A methionine sits at the centre of the binding site on the carrier domain of the L-2-aminoadipate reductase large subunit from Penicillium chrysogenum, surrounded by phenylalanines and polar side chains on a mostly helical surface.

Target sequence: QALSETEQTLAQVWAKLIPNVTSRMIGPDDSFFDLGGHSILAQQMFFELRRKWRVIDISMNAIFRSPTLKGFASEIDRLL

Starting minibinder, 67 residues: MFRRLVARFRELRDAIRRGDAEAVSATLDEISAILMEIFDRYRDDDEKYRRPRRLLDLYFAVARAVN

Structure prediction before any mutation:
């Protein structure tokens, strides 16, 4: 199943931050934390997203509420 | 800004203690906004960055624990 535009962009960000993961390897049900994400990488992710999408209202709590690619991308889409 | 952040962490603790899940979520969002603003303003100033960085670590520990 094809990823949405937000999911594709988010997967590229995760692949940039998480070692040994390419964006092609990331599916919609994959969890940021299961892929190797952690608090320091989450901080870096939020700074990248704020710069890339200018989404200043996104809460850092969102990745804990919705840790999957699809779920977190949905959080982002509601703010765009 | 730092005093406001500490006050929000106090409210977060109070909300957790009373089991108010909506207040916990709302307060986590408020703290996130303050922290992101601080880091945008002070990212190149290590001295002003040090104290808020400790609160960022606390934020992630609490957010992980309550979710």

That methionine, target Met60, faces helices 2 and 3 of the binder. Each design mutates the parent sequence, meaning the best binder so far. All structures and changes in binding described here are computed predictions, not experimental observations.

## Design 1

The mutation p.Tyr59Arg comes out far behind the starting sequence in the prediction. Binder Tyr59, on helix 3, rests against target Met60 and hydrogen-bonds to the backbone of target Asn61. The arginine variant has no reliable bound structure, perhaps because a flexible, charged chain replaces a ring beside the methionine.

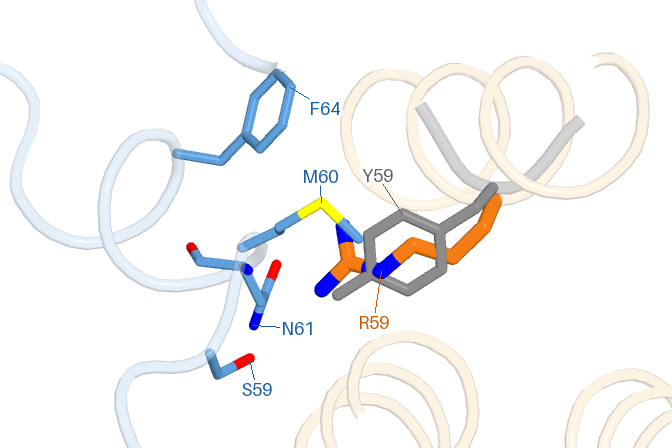
p.Tyr59Arg overlaid on the parent pose, with the old side chain gray, the new one orange, and target Ser59, Met60, Asn61 and Phe64 blue. Dashes in these pictures mark polar contacts in a single prediction; a bond that most other predictions lack is treated as absent in the text.

## Design 2

With p.Met36His, the binder comes out ahead in the prediction and becomes the parent sequence. On helix 2, binder Met36 touches target Phe46, Phe47, Arg50 and Met60. Histidine gives up Phe47, keeps the others, and adds hydrogen bonds to target Arg50 and the backbone of target Ile58. A side chain with polar groups seems to suit this partly polar patch.

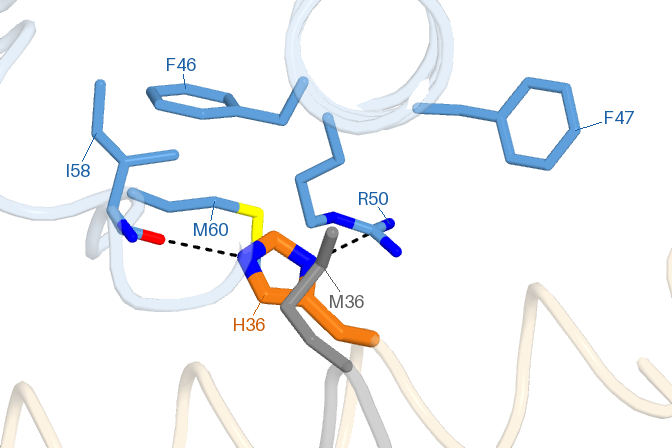
p.Met36His among target Phe46, Phe47, Arg50, Ile58 and Met60.

## Design 3

The prediction puts p.Phe39Val far behind. Binder Phe39, on helix 2, lies against target Gln43 in the parent sequence, whereas the variant cannot be placed with confidence. Valine probably lacks the reach of the ring, and it is also a poorer helix former.

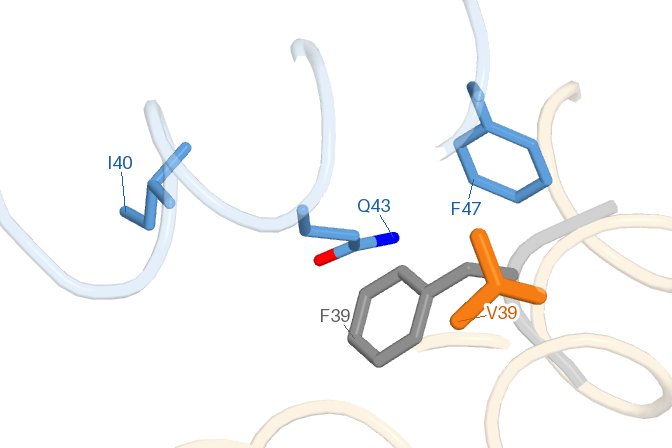
p.Phe39Val with target Ile40, Gln43 and Phe47.

## Design 4

The design carrying p.Asp29Leu falls far behind in the prediction. Binder Asp29, on helix 2, touches and hydrogen-bonds to target Ser59. Leucine cannot form that bond, which may be why no dependable complex emerges.

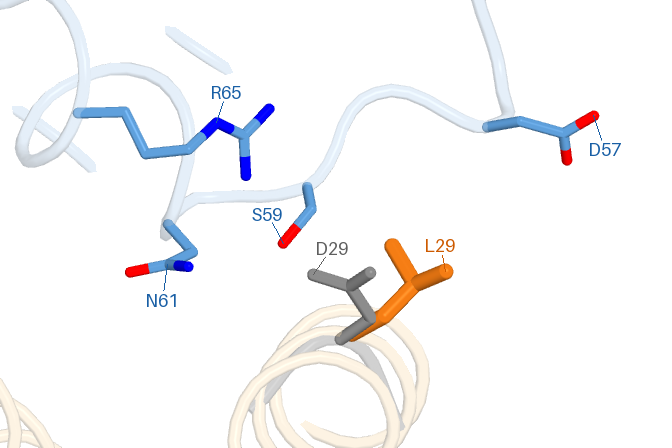
p.Asp29Leu overlaid on the parent pose, near target Ser59, Asn61 and Arg65.

## Design 5

Together, p.Ser32Asn + p.Phe60Ile come out far behind in the prediction. Binder Ser32, on helix 2, fits against target Ser59 and Met60 and hydrogen-bonds to the latter's backbone. Binder Phe60, on helix 3, nestles among target Phe33, Ser39, Ala42 and Phe64. The variant's placement is uncertain, and either crowding by asparagine or loss of the ring could be responsible.

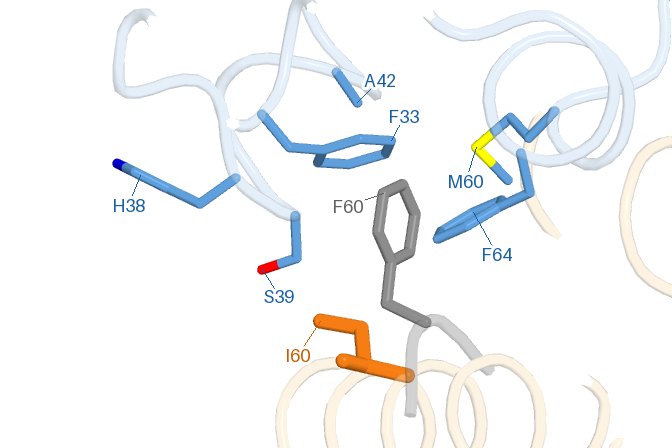
p.Phe60Ile overlaid on the parent pose, among target Phe33, Ser39, Ala42 and Phe64.

## Design 6

The pair p.Leu28Asp + p.Phe60Tyr lands far behind in the prediction, without a trustworthy binding mode. Aspartate puts a charge where binder Leu28, on helix 2, leans on target Asn61. Tyrosine adds a hydroxyl to the largely nonpolar pocket around target Phe33 and Phe64. The two effects cannot be separated.

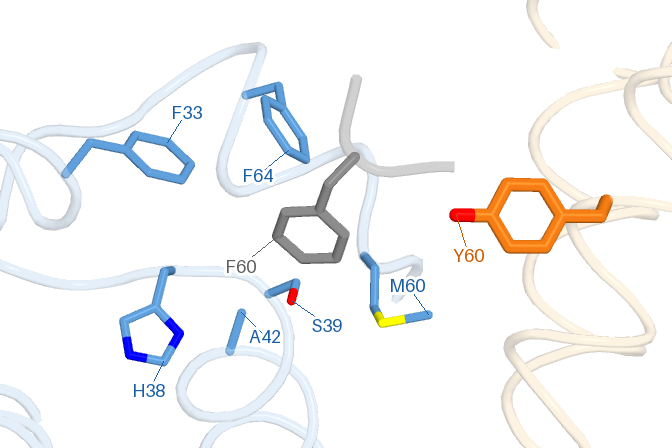
p.Phe60Tyr overlaid on the parent pose, among target Phe33, Ser39, Ala42 and Phe64.

## Design 7

In the prediction, p.Ser25Asp + p.Pro52Tyr comes out ahead, and both mutations join His36 in the parent sequence. Binder Pro52, on helix 3, has no lasting target contact, while tyrosine lies against target Gln43 and hydrogen-bonds to it. Binder position 25, on helix 2, only grazes target Asn61 before and after. Elsewhere, binder His36 trades its hydrogen bond to target Arg50 for one to Gln43, and binder Phe39 regains a starting contact with target Phe47. The tyrosine contacts and removal of a helix proline are plausible causes, but neither mutation is tested alone.

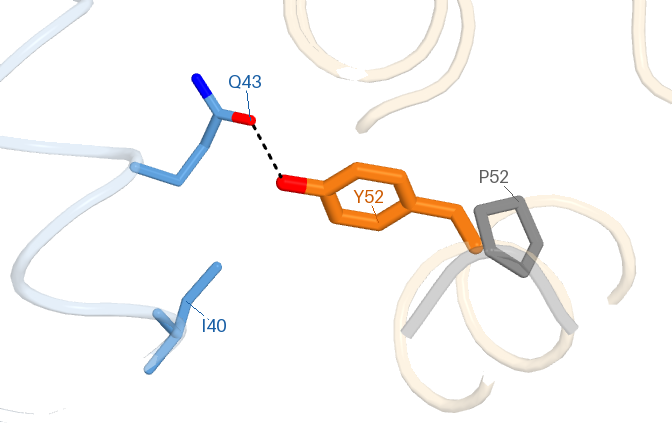
p.Pro52Tyr beside target Ile40 and Gln43.

## Design 8

Combining p.Phe39Val + p.Asn67Gln leaves the design far behind in the prediction. Binder Phe39 now spans target Gln43 and Phe47, and the binder's terminal Asn67 hydrogen-bonds to target Asn61 and touches Phe64. The variant finds no convincing position. Given design 3, the valine may suffice to explain this.

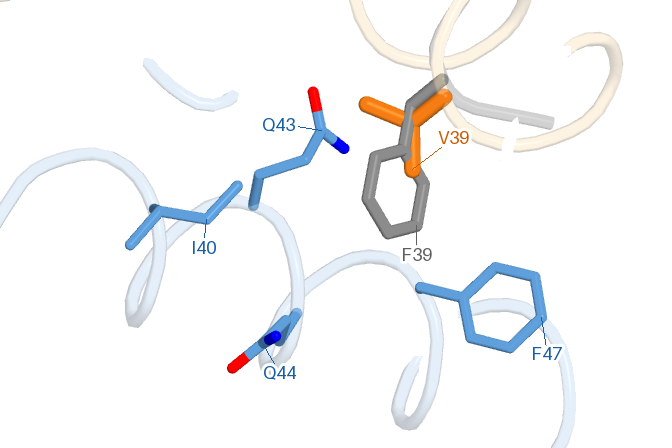
p.Phe39Val overlaid on the parent pose, with target Ile40, Gln43, Gln44 and Phe47.

## Design 9

On its own, p.Phe39Leu comes out far behind in the prediction. Leucine loses the ring's contacts with target Gln43 and Phe47 and merely brushes target Arg50. The interface also shifts: binder Asp57 and Phe60 reach target Gln43, while binder His36 loses its bond there and binder Arg43 leaves target Phe47. Hydrophobicity alone appears insufficient at this position.

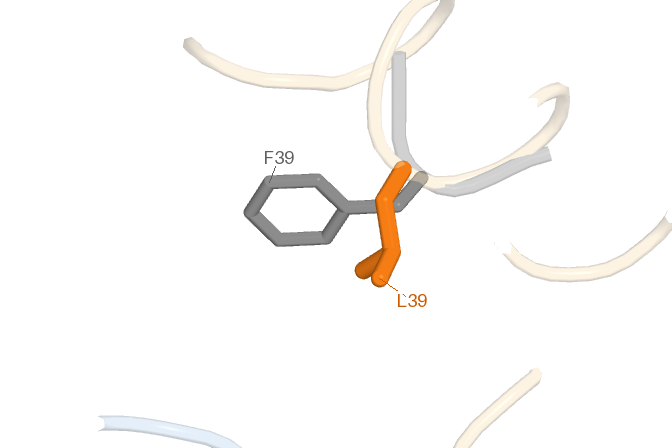
p.Phe39Leu with the parent binder overlaid on the new pose, and no target residue near enough to draw.

## Design 10

The mutation p.Asn67Arg comes out about level in the prediction and is not retained. Arginine keeps the terminal contact with target Phe64 but loses the hydrogen bond to target Asn61. Possibly in compensation, binder Asp25 forms a salt bridge with target Arg65, and binder Asp29 hydrogen-bonds to target Asn61.

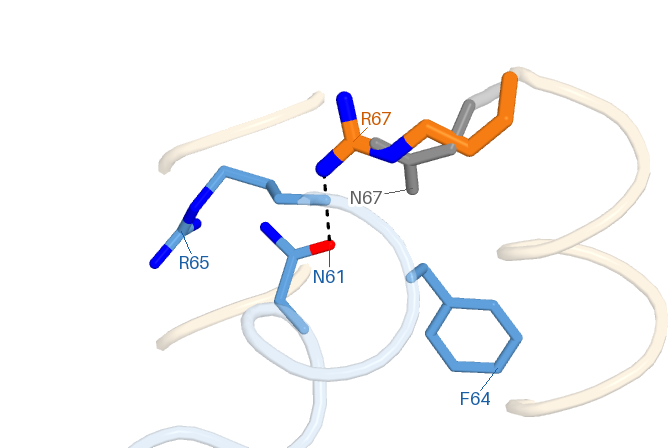
p.Asn67Arg with target Asn61, Phe64 and Arg65.

## Design 11

The prediction places p.Arg13Ile + p.Phe39Val far behind, with no well-defined complex. Binder Arg13, on helix 1, makes no persistent target contact. Removing the binder's Phe39 ring from target Gln43 and Phe47 is the likelier cause, consistent with design 3.

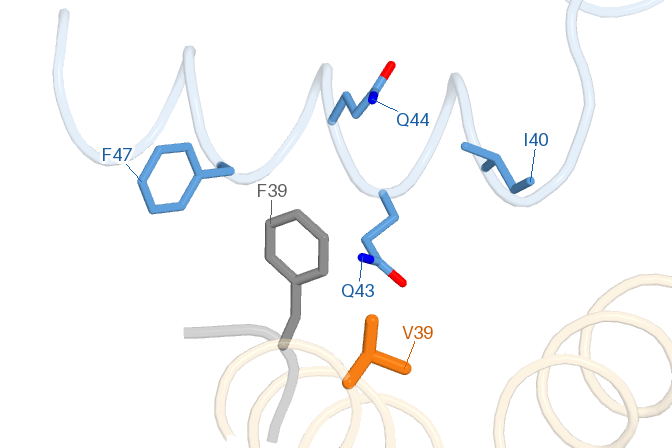
p.Phe39Val near target Ile40, Gln43, Gln44 and Phe47.

## Design 12

With p.Asp40Glu + p.Ala63Trp, the design drops far behind in the prediction. Binder Asp40, on helix 2, touches target Phe47 and forms a salt bridge with target Arg50. Binder Ala63, on helix 3, sits against target Phe64. The variant does not dock reliably. Glutamate preserves the charge, so tryptophan's bulk is the more obvious suspect, though it is not isolated.

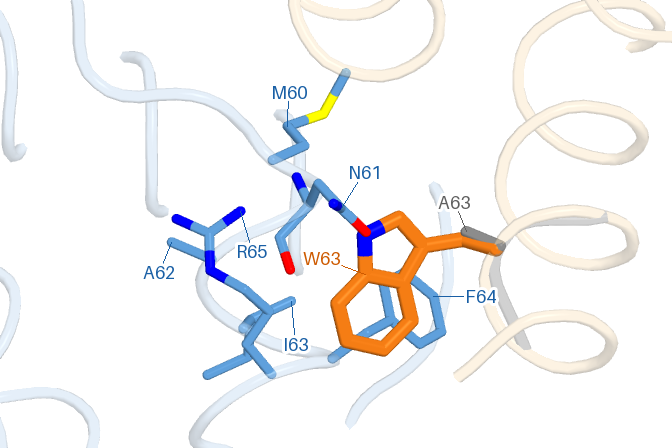
p.Ala63Trp overlaid on the parent pose, against target Met60, Asn61, Phe64 and Arg65.

## Design 13

The combination p.Phe39Tyr + p.Leu56Ser ends far behind in the prediction, and its bound arrangement is unresolved. Binder Leu56, on helix 3, covers target Ser39, Ile40 and Met60, which a small, polar serine is unlikely to do. Tyrosine adds a hydroxyl to the ring facing target Gln43 and Phe47. Either change could be costly.

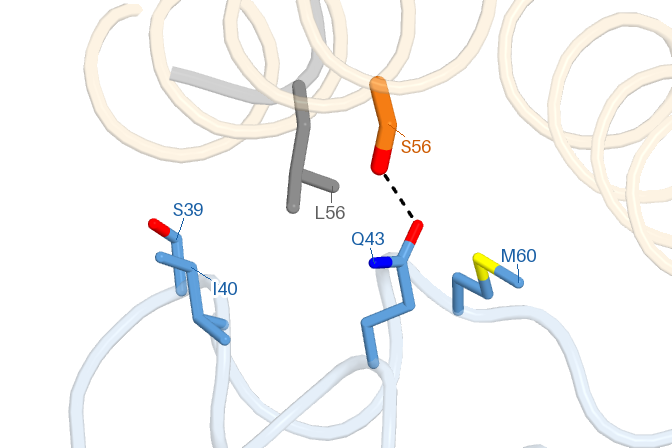
p.Leu56Ser with target Ser39, Ile40, Gln43 and Met60.

## Design 14

Introducing p.Asp25Gln + p.Ala63Phe sends the design far behind in the prediction, with no credible placement on the target. Binder Asp25 only skims target Asn61, whereas binder Ala63 abuts target Phe64. A large ring may again lack room there, although loss of the aspartate's charge could contribute.

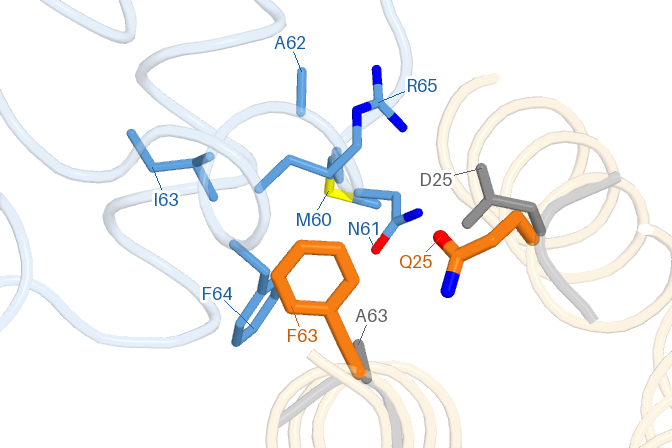
p.Asp25Gln + p.Ala63Phe overlaid on the parent pose, with target Met60, Asn61, Phe64 and Arg65.

## Design 15

The single mutation p.Ala63Ile comes out behind in the prediction. Isoleucine keeps alanine's contact with target Phe64 and adds target Asn61, while binder Asp25 pairs with target Arg65 and binder Phe60 meets target Met60. However, binder His36 and Tyr52 lose their links to target Gln43. Extra bulk here may lever apart another part of the interface.

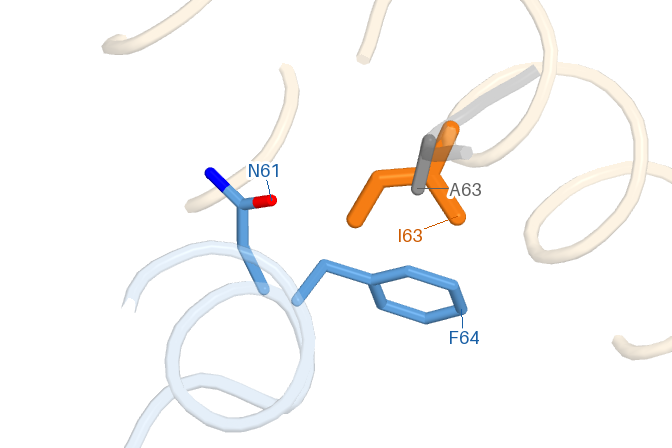
p.Ala63Ile beside target Asn61 and Phe64.

## Design 16

For p.Asp20Glu the prediction is essentially unchanged, and the parent sequence stays. This binder loop position has no stable target contact with either acid, so little effect is expected.

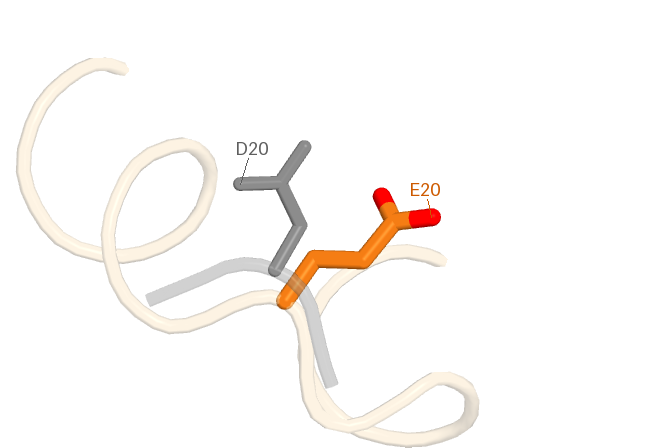
p.Asp20Glu, with no target residue near enough to draw.

## Design 17

The prediction leaves p.Ser32Glu far behind. Binder Ser32 tucks against target Ser59 and Met60 and bonds to the Met60 backbone, while the glutamate variant yields no reliable complex. The space probably demands a small side chain, which would also fit design 5.

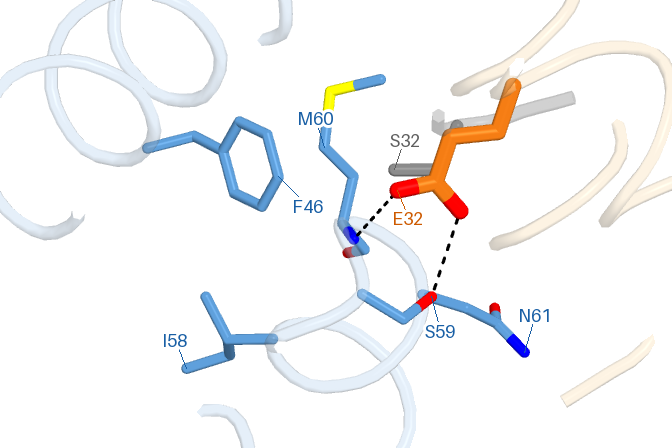
p.Ser32Glu among target Phe46, Ile58, Ser59, Met60 and Asn61.

## Design 18

The pair p.Asp25Glu + p.His36Asn comes out roughly even in the prediction and is not carried forward. Binder Glu25 replaces a glancing contact with target Asn61 by a salt bridge to target Arg65. Binder Asn36 hydrogen-bonds to target Gln43 and Arg50 but lacks histidine's contacts with target Phe46, Ile58 and Met60. Gains and losses may cancel.

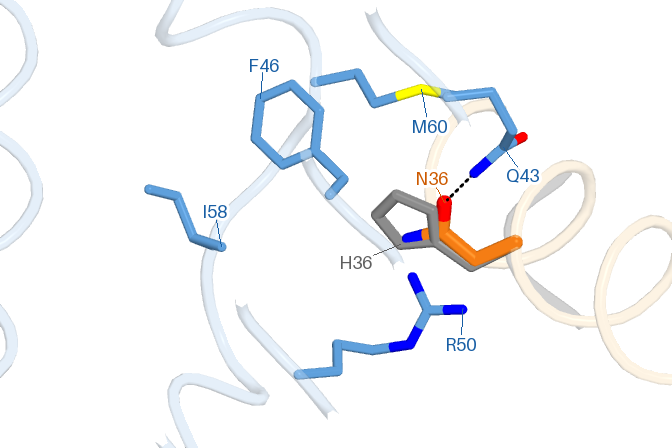
p.His36Asn with target Gln43, Phe46, Arg50, Ile58 and Met60.

## Design 19

With p.Tyr59Phe + p.Asn67Arg, the design comes out ahead in the prediction, and both mutations are kept. Binder Phe59 loses tyrosine's hydrogen bond to the target backbone but rests on target Met60 and Asn61, suggesting that the ring matters more than the hydroxyl. Binder Arg67 maintains asparagine's contacts with target Asn61 and Phe64 and also reaches target Arg65.

Binder Asp25 gains a salt bridge to target Arg65, and binder Asp29 a hydrogen bond to target Asn61, while binder His36 and Leu56 release target Gln43 and Ile40, respectively. Because the arginine alone is level in design 10, the gain probably depends on Phe59, by itself or jointly with Arg67.

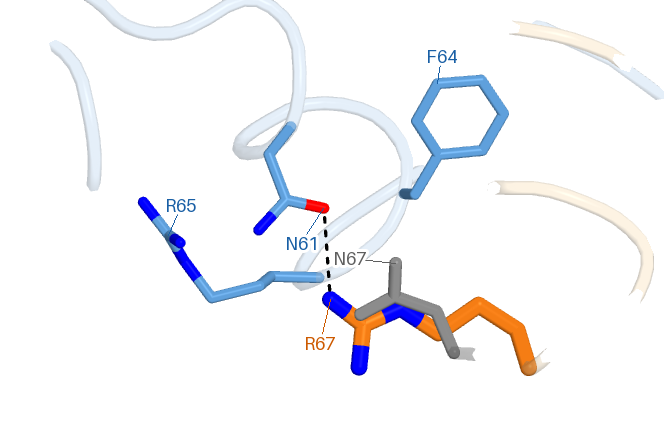
p.Asn67Arg beside target Asn61, Phe64 and Arg65.

## What the predictions favor

Design 19 is the best overall. It carries p.Ser25Asp + p.Met36His + p.Pro52Tyr + p.Tyr59Phe + p.Asn67Arg and comes out far ahead of the start in the prediction, with a confidently modelled interface.

Final sequence: MFRRLVARFRELRDAIRRGDAEAVDATLDEISAILHEIFDRYRDDDEKYRRYRRLLDLFFAVARAVR

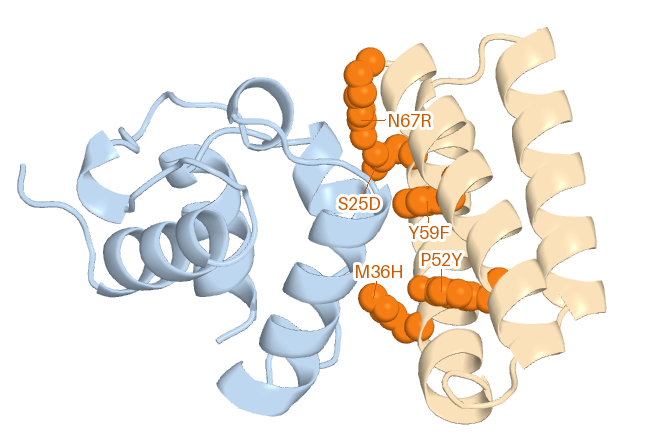
The final complex, with the target pale blue, the binder pale orange, and side chains that differ from the start as orange spheres.

The predictions favor a nonpolar cover over target Met60, supplied by binder Leu35, Leu56 and a ring at position 59. Aromatic residues flank it: binder Phe39 on target Gln43 and Phe47, binder Tyr52 on target Gln43, and binder Phe60 in the pocket by target Phe33 and Phe64. Small residues are preferred where the chains appear to fit tightly, namely binder Ser32 at the target Met60 backbone and binder Ala63 against target Phe64.

Around this core, the favored groups are polar. Binder His36 combines packing with a hydrogen bond to the target backbone, binder Asp25 and Asp29 engage target Asn61 and Arg65, and binder Asp40 pairs with target Arg50. The binder changes to avoid, according to the predictions, are valine or leucine at 39, added bulk at 32 or 63, leucine in place of the acid at 29, and arginine in place of the ring at 59. Replacing binder Leu28, Leu56 or Phe60 also looks risky, although that evidence comes only from paired mutations.